# Designing a minibinder against a DUF4920 domain-containing protein

The binder covers a surface of loops, strands and a helix on a DUF4920 domain-containing protein from Flammeovirgaceae. The loops offer several nonpolar and aromatic side chains, while the helix mixes aromatic and acidic ones. All structures and outcomes here are computed predictions, untested by experiment.

Target sequence: MRIYILLLVFSLFFSCSQQSGNDTTATTENENSTEENPNIHGIEVSETAAISLADLSEKMADKEKLENITVKAKVTEVCQVKGCWMNLEKPDGSKMKVTFKDYALFMPTDIVGKEVVIHGYAANEATPVDQLKHYAEDAGKTNEEIEAITEPELALAFEADGVLIK

Starting binder, 76 residues: EFRRFFRRKRYIRAYERFYEGMKEYYRENGELPDEEEYWRISIKAASKLSHSGMEEFLEMMEEHREYFIEEFERQR

Backbone model:
């Protein structure tokens, strides 16, 4: 068993190592005493209202945001810790970031490759230069690559208040 | 691992946002957050990190949840 030098900064608080268990069985379910469809998160979503990401991208070409929109697309990534974000596949192979209203929805972590229908709003988000440099640093980019980042990045993003997992 | 994690200023800043979120919750509700609210506070605190940074931060916050709650109680 390896003993990491955890808590040296906080050395007097309780035991230095707790068997915390990355308890993957501790899937936190939101108060599921009601009749919930496990494939529906948040508000119910109308599949017949759904447009493709190609159509959304066209609609967003000259807009900063579009509210009350329903979109259907394939999940390419999901947060493996809590399912608190996901990426959907755009037609050009790039990703649209999806976050959840009020940080309130948690996707199952095993949904990569599945199709979802999401309701919410789309926005062209500007990521500031400082933030892009942090992303590049986290990704292991060189100092030259980081220093080359001088302009904010606009990217299509979506905030969902309802998700149907197909 | 805990000590390495907080060597980076962005993670220290995420933790500061978490602490401010805990203070706000406690002020508004008069009690500590339950697990779901703890996750919401932690996710909001991590929202300015990259996806990989967010996952790393959230994993740390869950692994040491009791410690961070106790630390909040001690310092508030």
């Amino acid at each position: 068993m390896r003993i990491y030098i955890l808590l040296l900064v906080f050395s007097l608080f309780f035991s230095c190592s707790q068997q915390s268990g990355n308890d993957t069985t501790a899937t936190t379910e939101n108060e599921n005493s009601t009749e919930e469809n496990p494939n529906i998160h948040g508000i119910e979503v109308s599949e017949t209202a759904a447009i493709s990401l190609a159509d959304l991208s066209e609609k967003m070409a000259d807009k900063e945001k579009l509210e009350n929109i329903t979109v259907k697309a394939k999940v390419t990534e999901v947060c493996q810790v809590k399912g608190c974000w996901m990426n959907l596949e755009k037609p050009d192979g790039s990703k649209m970031k999806v976050t959840f209203k009020d940080y309130a929805l948690f996707m199952p972590t095993d949904i990569v490759g599945k199709e979802v229908v999401i309701h919410g709003y789309a926005a062209n988000e500007a990521t500031p230069v400082d933030q892009l440099k942090h992303y590049a640093e986290d990704a292991g980019k060189t100092n030259e690559e980081i220093e080359a980042i001088t302009e904010p990045e606009l990217a299509l993003a979506f905030e969902a208040d309802g998700v149907l997992i197909k | 691992e805990f000590r390495r994690f907080f060597r980076r200023k962005r993670y220290i800043r995420a933790y500061e946002r978490f602490y401010e979120g805990m203070k706000e919750y406690y002020r508004e509700n008069g009690e500590l957050p339950d697990e779901e609210e703890y996750w919401r506070i932690s996710i909001k605190a991590a929202s300015k990190l990259s996806h990989s940074g967010m996952e790393e931060f959230l994993e740390m916050m869950e692994e040491h949840r009791e410690y961070f709650i106790e630390e909040f109680e001690r310092q508030r």

Initially, the binder's second helix lies against target V81, K82, C84, Y103 and F106, and its third meets the C79–W85 loop and K97. Its first helix and a loop reach target Q131, Y135 and D138. Every mutation is in the binder, and each design is compared with the parent sequence, meaning the best so far.

## Design 1

Problem: Does E55L do anything to binding at all?

Solution: Yes, it is predicted to weaken it, so E55 stays. This third-helix glutamate rests against target C79, V81 and W85 and hydrogen-bonds to the Q80 backbone. Leucine cannot form that bond, a plausible cause, although the variant cannot be placed reliably.

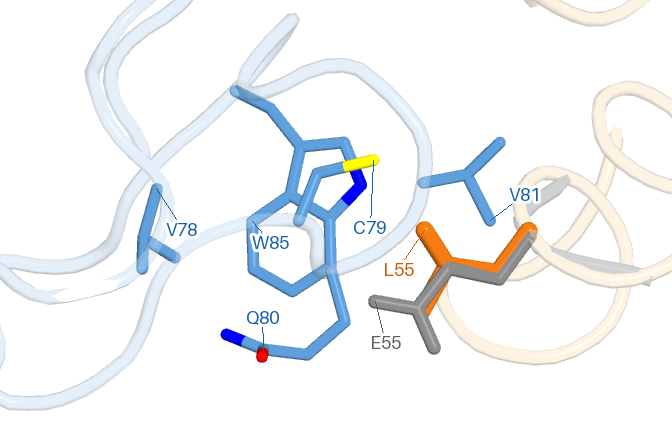
E55L is overlaid on the parent's pose, with the old side chain gray, the new one orange, and target C79, Q80, V81 and W85 blue. Throughout, dashed lines are the polar contacts of just the one model drawn; some don't hold up in repeat predictions, and the text doesn't count them.

## Design 2

Problem: Is E1Y/M54W/Y67W affinity-enhancing, affinity-reducing or affinity-neutral?

Solution: Affinity-reducing, by prediction, and the parent sequence stands. Binder M54, in the third helix, touches target C84, while E1 and Y67 have no lasting contacts. Tryptophan may be too bulky at 54, but the new pose is uncertain and no mutation is isolated.

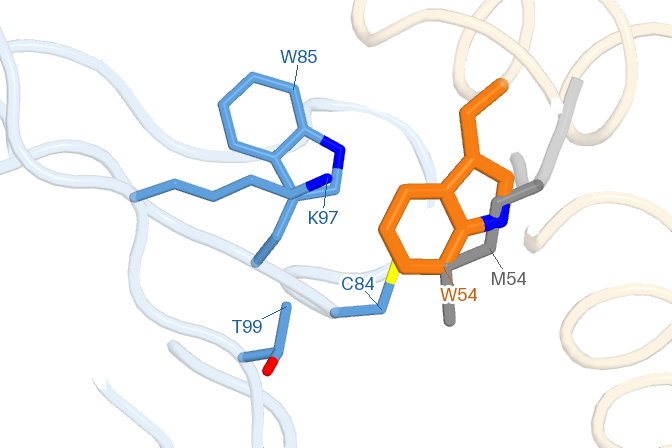
M54W is shown with target C84, W85, K97 and T99.

## Design 3

Problem: What does H51N do to the strength of the complex?

Solution: It greatly strengthens the modelled complex and enters the parent sequence. Like histidine, asparagine at this third-helix position sits against target W85 and K97, but it adds a hydrogen bond to K97. The compact amide probably suits the lysine's amino group better than the ring does. The binder also shifts, taking its W39 off target V81.

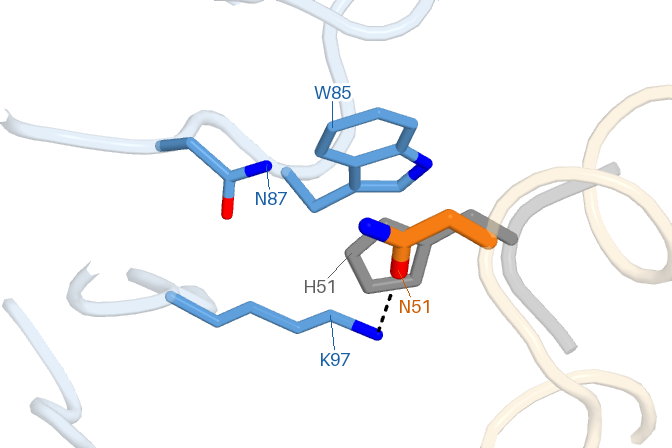
H51N is shown with target W85, N87 and K97.

## Design 4

Problem: Should I prioritize I43V when choosing which binders to make?

Solution: No, predicted binding falls, so I43 stays. From the second helix, isoleucine spans target C84, Y103 and F106. Valine, a carbon shorter, loses F106, suggesting that it underfills this nonpolar patch. As the pose adjusts, binder R40 trades target A104 for Y103.

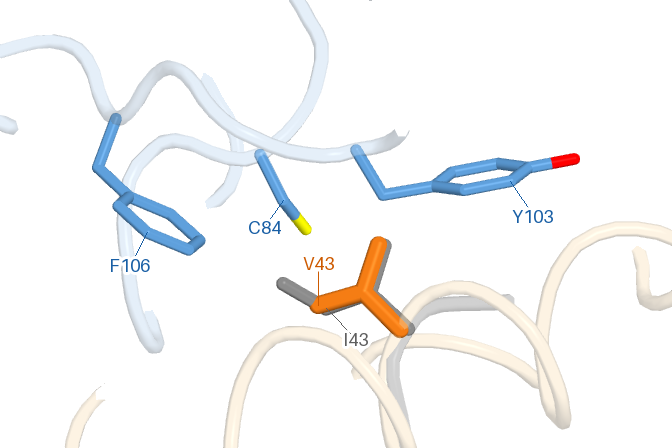
I43V is shown with target C84, Y103 and F106.

## Design 5

Problem: Would R40W/L49E be worth keeping for binding purposes?

Solution: No, computed binding declines sharply, and the pair is dropped. Binder R40, in the second helix, contacts target A104, and loop residue L49 grazes target Y135. A bulky ring at 40 or a negative charge near the target's acidic helix could be responsible, but no dependable pose emerges to separate them.

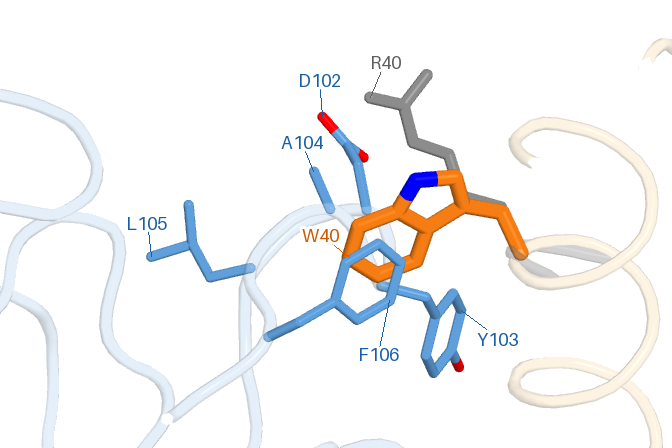
R40W is overlaid on the parent's pose beside target D102, Y103, A104 and F106.

## Design 6

Problem: Does G53S do anything to binding at all?

Solution: Not really, it is predicted to be neutral, and G53 stays. Glycine here in the third helix has no stable target contact. Serine only brushes target D138, apparently too lightly to matter.

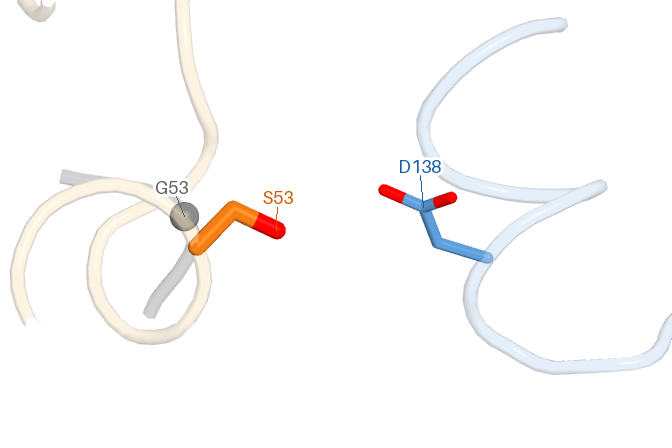
G53S is shown with target D138.

## Design 7

Problem: Is R8N/R40L/E59W affinity-enhancing, affinity-reducing or affinity-neutral?

Solution: Strongly affinity-reducing in the model, so none is kept. In the parent sequence, R40 meets target A104, while loop residue R8 and third-helix E59 skim target D138 and V81, respectively. Removing arginines near acidic target residues may hurt, but the variant's placement is unreliable and the cause unresolved.

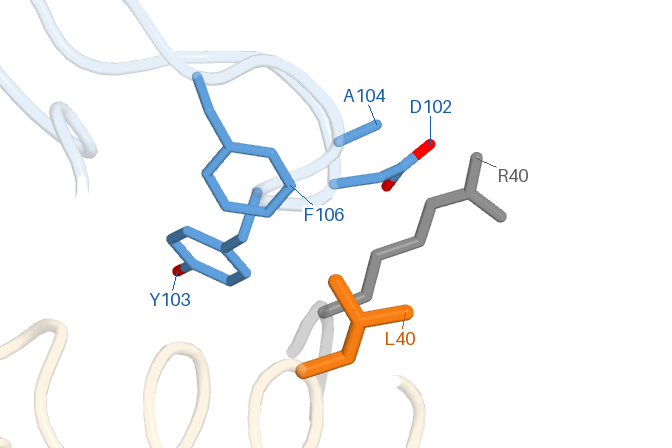
R40L is shown with target D102, Y103, A104 and F106.

## Design 8

Problem: What does R8Y/K48D/E55N do to the strength of the complex?

Solution: It weakens the predicted complex and is set aside. The shorter N55 keeps target V81 and hydrogen-bonds to W85, but gives up C79 and the Q80 backbone bond. In the binder's loops, Y8 loses a faint contact with target D138, and D48 grazes Q131 but no longer Y135. The binder moves, bringing its W39 and E59 onto target V81 and its M54 off C84. The missing backbone bond may contribute, though the mutations are not separated.

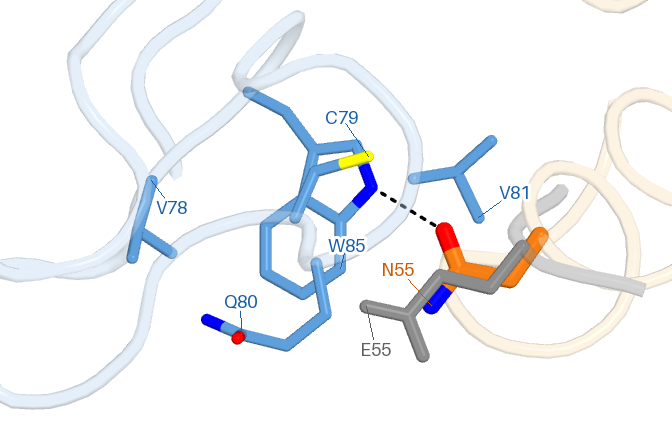
E55N is shown with target C79, Q80, V81 and W85.

## Design 9

Problem: Should I prioritize R40M/N51V/E62R when choosing which binders to make?

Solution: No, expected binding falls steeply, and the parent sequence stands. Valine cannot reproduce the hydrogen bond from binder N51 to target K97. R40M removes a charge beside target A104, and E62R reverses one at the edge of target V81. Without a trustworthy pose, any of these could be the cause.

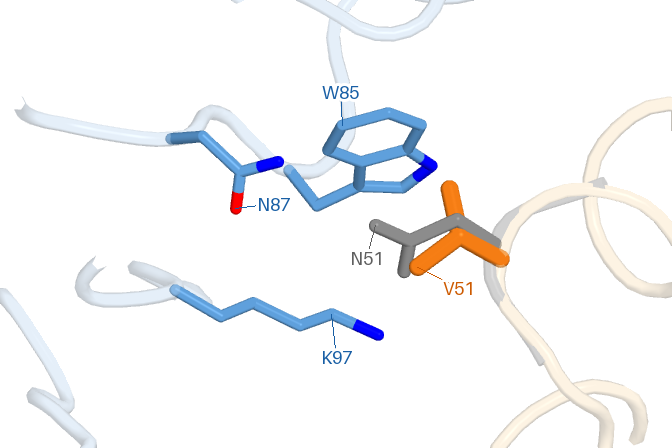
N51V is overlaid on the parent's pose beside target W85, N87 and K97.

## Design 10

Problem: Would I43T be worth keeping for binding purposes?

Solution: No, predicted binding declines, so I43 remains. In a shifted pose, threonine retains target C84 and Y103 but misses F106, as valine does. Their shared shortness is the likelier explanation than threonine's polarity alone.

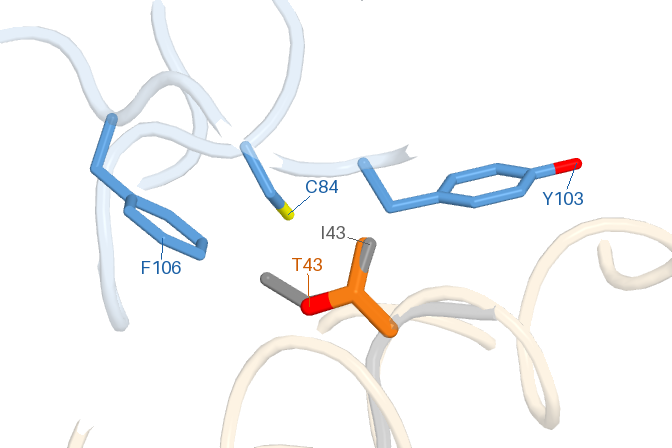
I43T is shown with target C84, Y103 and F106, the parent overlaid on the new pose.

## Design 11

Problem: Does E55I do anything to binding at all?

Solution: Yes, it greatly weakens modelled binding and is rejected. Isoleucine still touches target V81 and W85 but loses C79 and the Q80 backbone bond. Binder W39 and E59 gain contact with V81, yet nonpolar packing seems a poor substitute for glutamate's reach and hydrogen bonding.

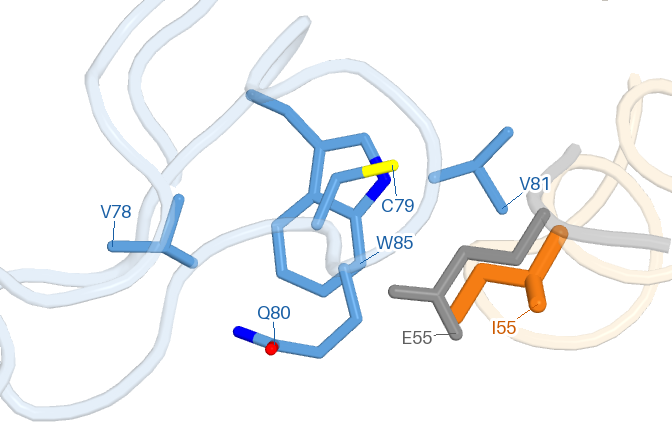
E55I is shown with target C79, Q80, V81 and W85.

## Design 12

Problem: Is R10Y/K48F affinity-enhancing, affinity-reducing or affinity-neutral?

Solution: Affinity-enhancing, by prediction, and both join the parent sequence. First-helix R10 gives up its salt bridge to target D138, and loop residue K48 its light contacts with target Q131 and Y135. Both new rings settle against target H134. The pose shifts, and binder S50 gains a hydrogen bond to D138, while N51 loses its packing against target K97. Aromatic contact with histidine may outweigh an exposed salt bridge, but the gain belongs to the pair.

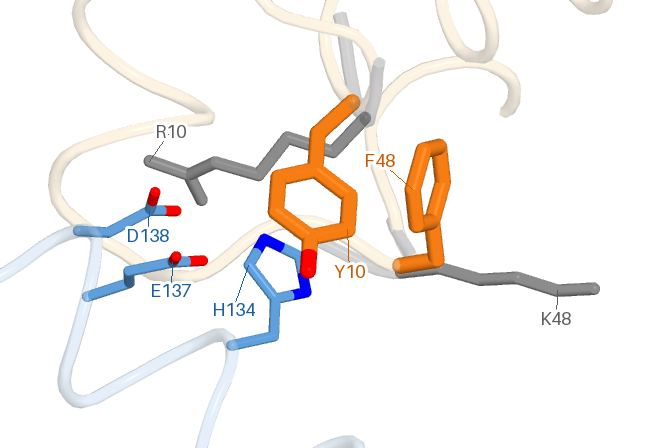
R10Y/K48F is shown with target H134, E137 and D138.

## Design 13

Problem: What does I43L/G53Y/E59D do to the strength of the complex?

Solution: It severely weakens the computed complex and is discarded. L43 loses target F106, while D59, like glutamate, only skims V81. Where glycine grazes target D138, Y53 hydrogen-bonds to it and also leans on Y135. Binder Y10 gains target Q131 and W39 gains V81, but the binder-to-target links R40–A104, F48–H134 and S50–D138 disappear. Leucine's different branching or tyrosine's bulk could each be costly.

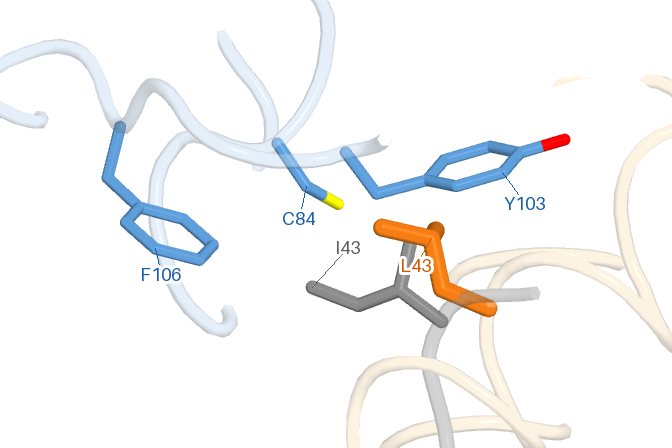
I43L is shown with target C84, Y103 and F106.

## Design 14

Problem: Should I prioritize I43V/G53S when choosing which binders to make?

Solution: No, predicted binding falls, and neither is kept. V43 again loses target F106, while S53 hydrogen-bonds to D138. The binder repositions: its R13 forms a salt bridge with target D130, its W39 meets V81, and its S50 makes a backbone hydrogen bond with H134. Binder F48 and M54 leave H134 and C84. Given designs 4 and 6, valine is the likelier cause.

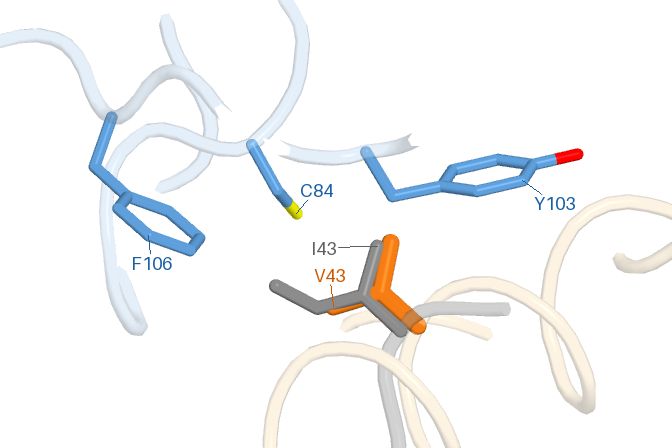
I43V is shown with target C84, Y103 and F106.

## Design 15

Problem: Would E36R/S52K/R76Q be worth keeping for binding purposes?

Solution: Yes, modelled binding improves, and all three enter the parent sequence. Second-helix R36 keeps glutamate's contact with target F106 and adds a hydrogen bond to the A104 backbone. Third-helix K52 reaches target D138, where serine has no steady partner, and position 76 stays out of contact. Binder R8 gains a salt bridge to target E137, R40 meets D102, and S50 makes a backbone hydrogen bond with H134, which F48 leaves. Positive charge plausibly suits this acidic surface, though no single mutation can be credited.

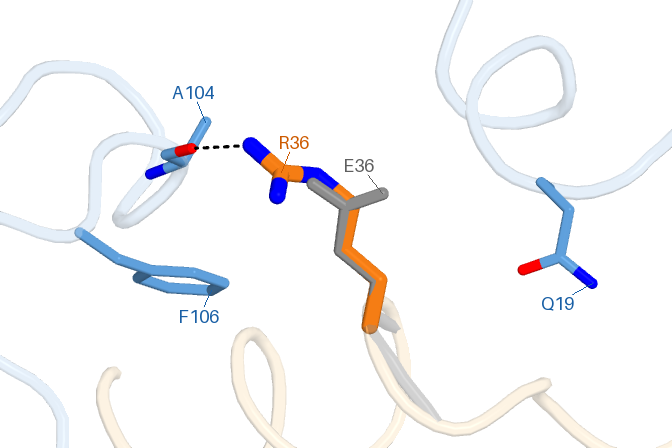
E36R is shown with target Q19, A104 and F106, the parent overlaid on the new pose.

## Design 16

Problem: Does G53S do anything to binding in this parent sequence?

Solution: Not really, the prediction is neutral, and G53 stays. Serine turns a glancing contact with target D138 into a hydrogen bond. That bond may merely replace ones made with water.

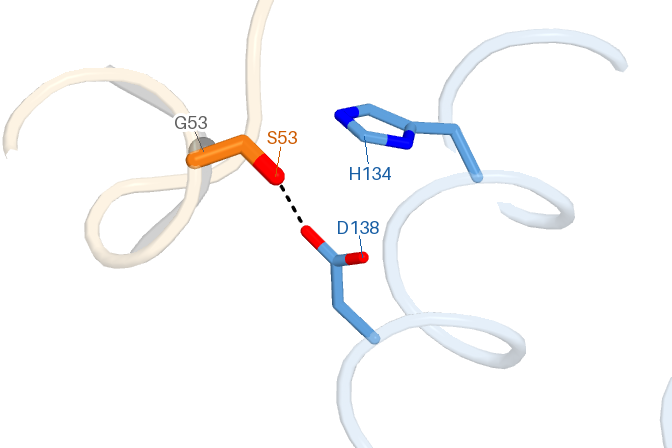
G53S is shown with target H134 and D138.

## Design 17

Problem: Is K44I affinity-enhancing, affinity-reducing or affinity-neutral?

Solution: Strongly affinity-reducing, as computed, so K44 stays. Both side chains lie against target Y103 from the second helix, but the pose changes and binder R40 loses target D102. Lysine's charge or flexibility may matter, though the contacts hardly explain so large a drop.

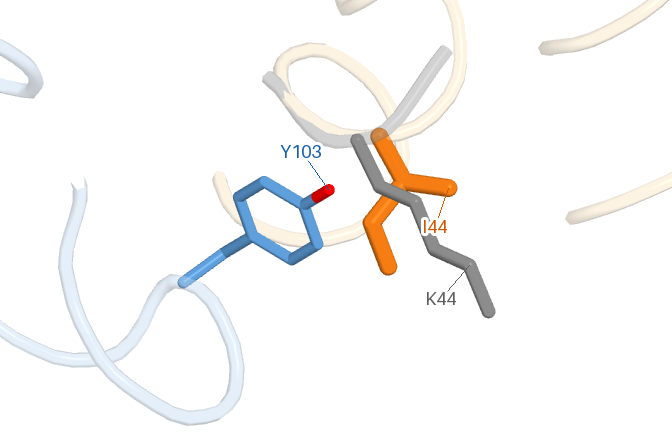
K44I is shown with target Y103.

## Design 18

Problem: What does D34E do to the strength of the complex?

Solution: Nothing notable is predicted, and D34 stays. Neither acid at this binder loop position holds a target contact, which fits the result. Binder R40 exchanges packing against target D102 for a hydrogen bond to its backbone.

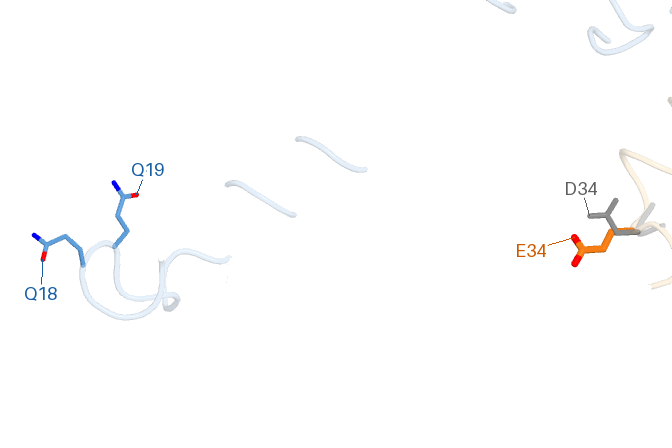
D34E is shown with target Q18 and Q19.

## What this target wants from a binder

The best overall is design 15, carrying R10Y/E36R/K48F/H51N/S52K/R76Q. It has a confidently modelled interface and is predicted to bind far better than the start.

Final sequence: EFRRFFRRKYYIRAYERFYEGMKEYYRENGELPDEREYWRISIKAASFLSNKGMEEFLEMMEEHREYFIEEFERQQ

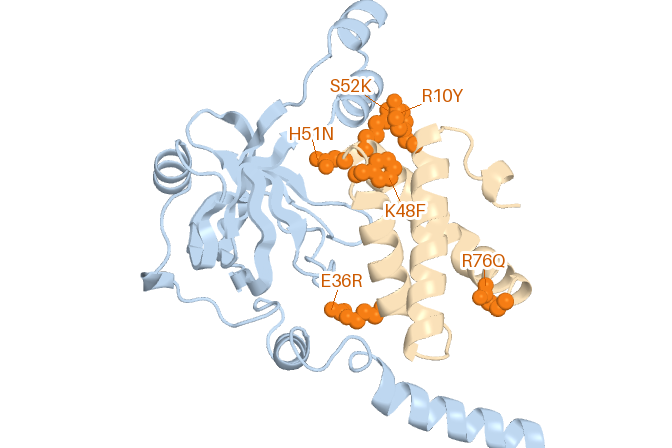
The final complex shows the target in pale blue and the binder in pale orange, with side chains that differ from the start as orange spheres.

The predictions favor isoleucine at binder position 43, spanning target C84, Y103 and F106, and lysine at 44 beside Y103. They also favor well-placed polar groups: asparagine at 51 for target K97, and glutamate at 55 for the Q80 backbone. Single mutations support each choice. Around these, binder W39, M54 and L58 cover target K82, C84 and V81.

Grouped mutations support aromatics at binder positions 10 and 48, although only Y10 still contacts target H134 in the final complex. They also support R36 at the target's A104 backbone and K52 beside D138.

The predictions argue against shortening position 43, putting isoleucine at 44, or placing branched nonpolar residues at 55. Every design replacing binder R40 fares far worse, though always alongside other mutations. An added hydrogen bond is no guarantee either: serine at 53 can make one without improving predicted binding.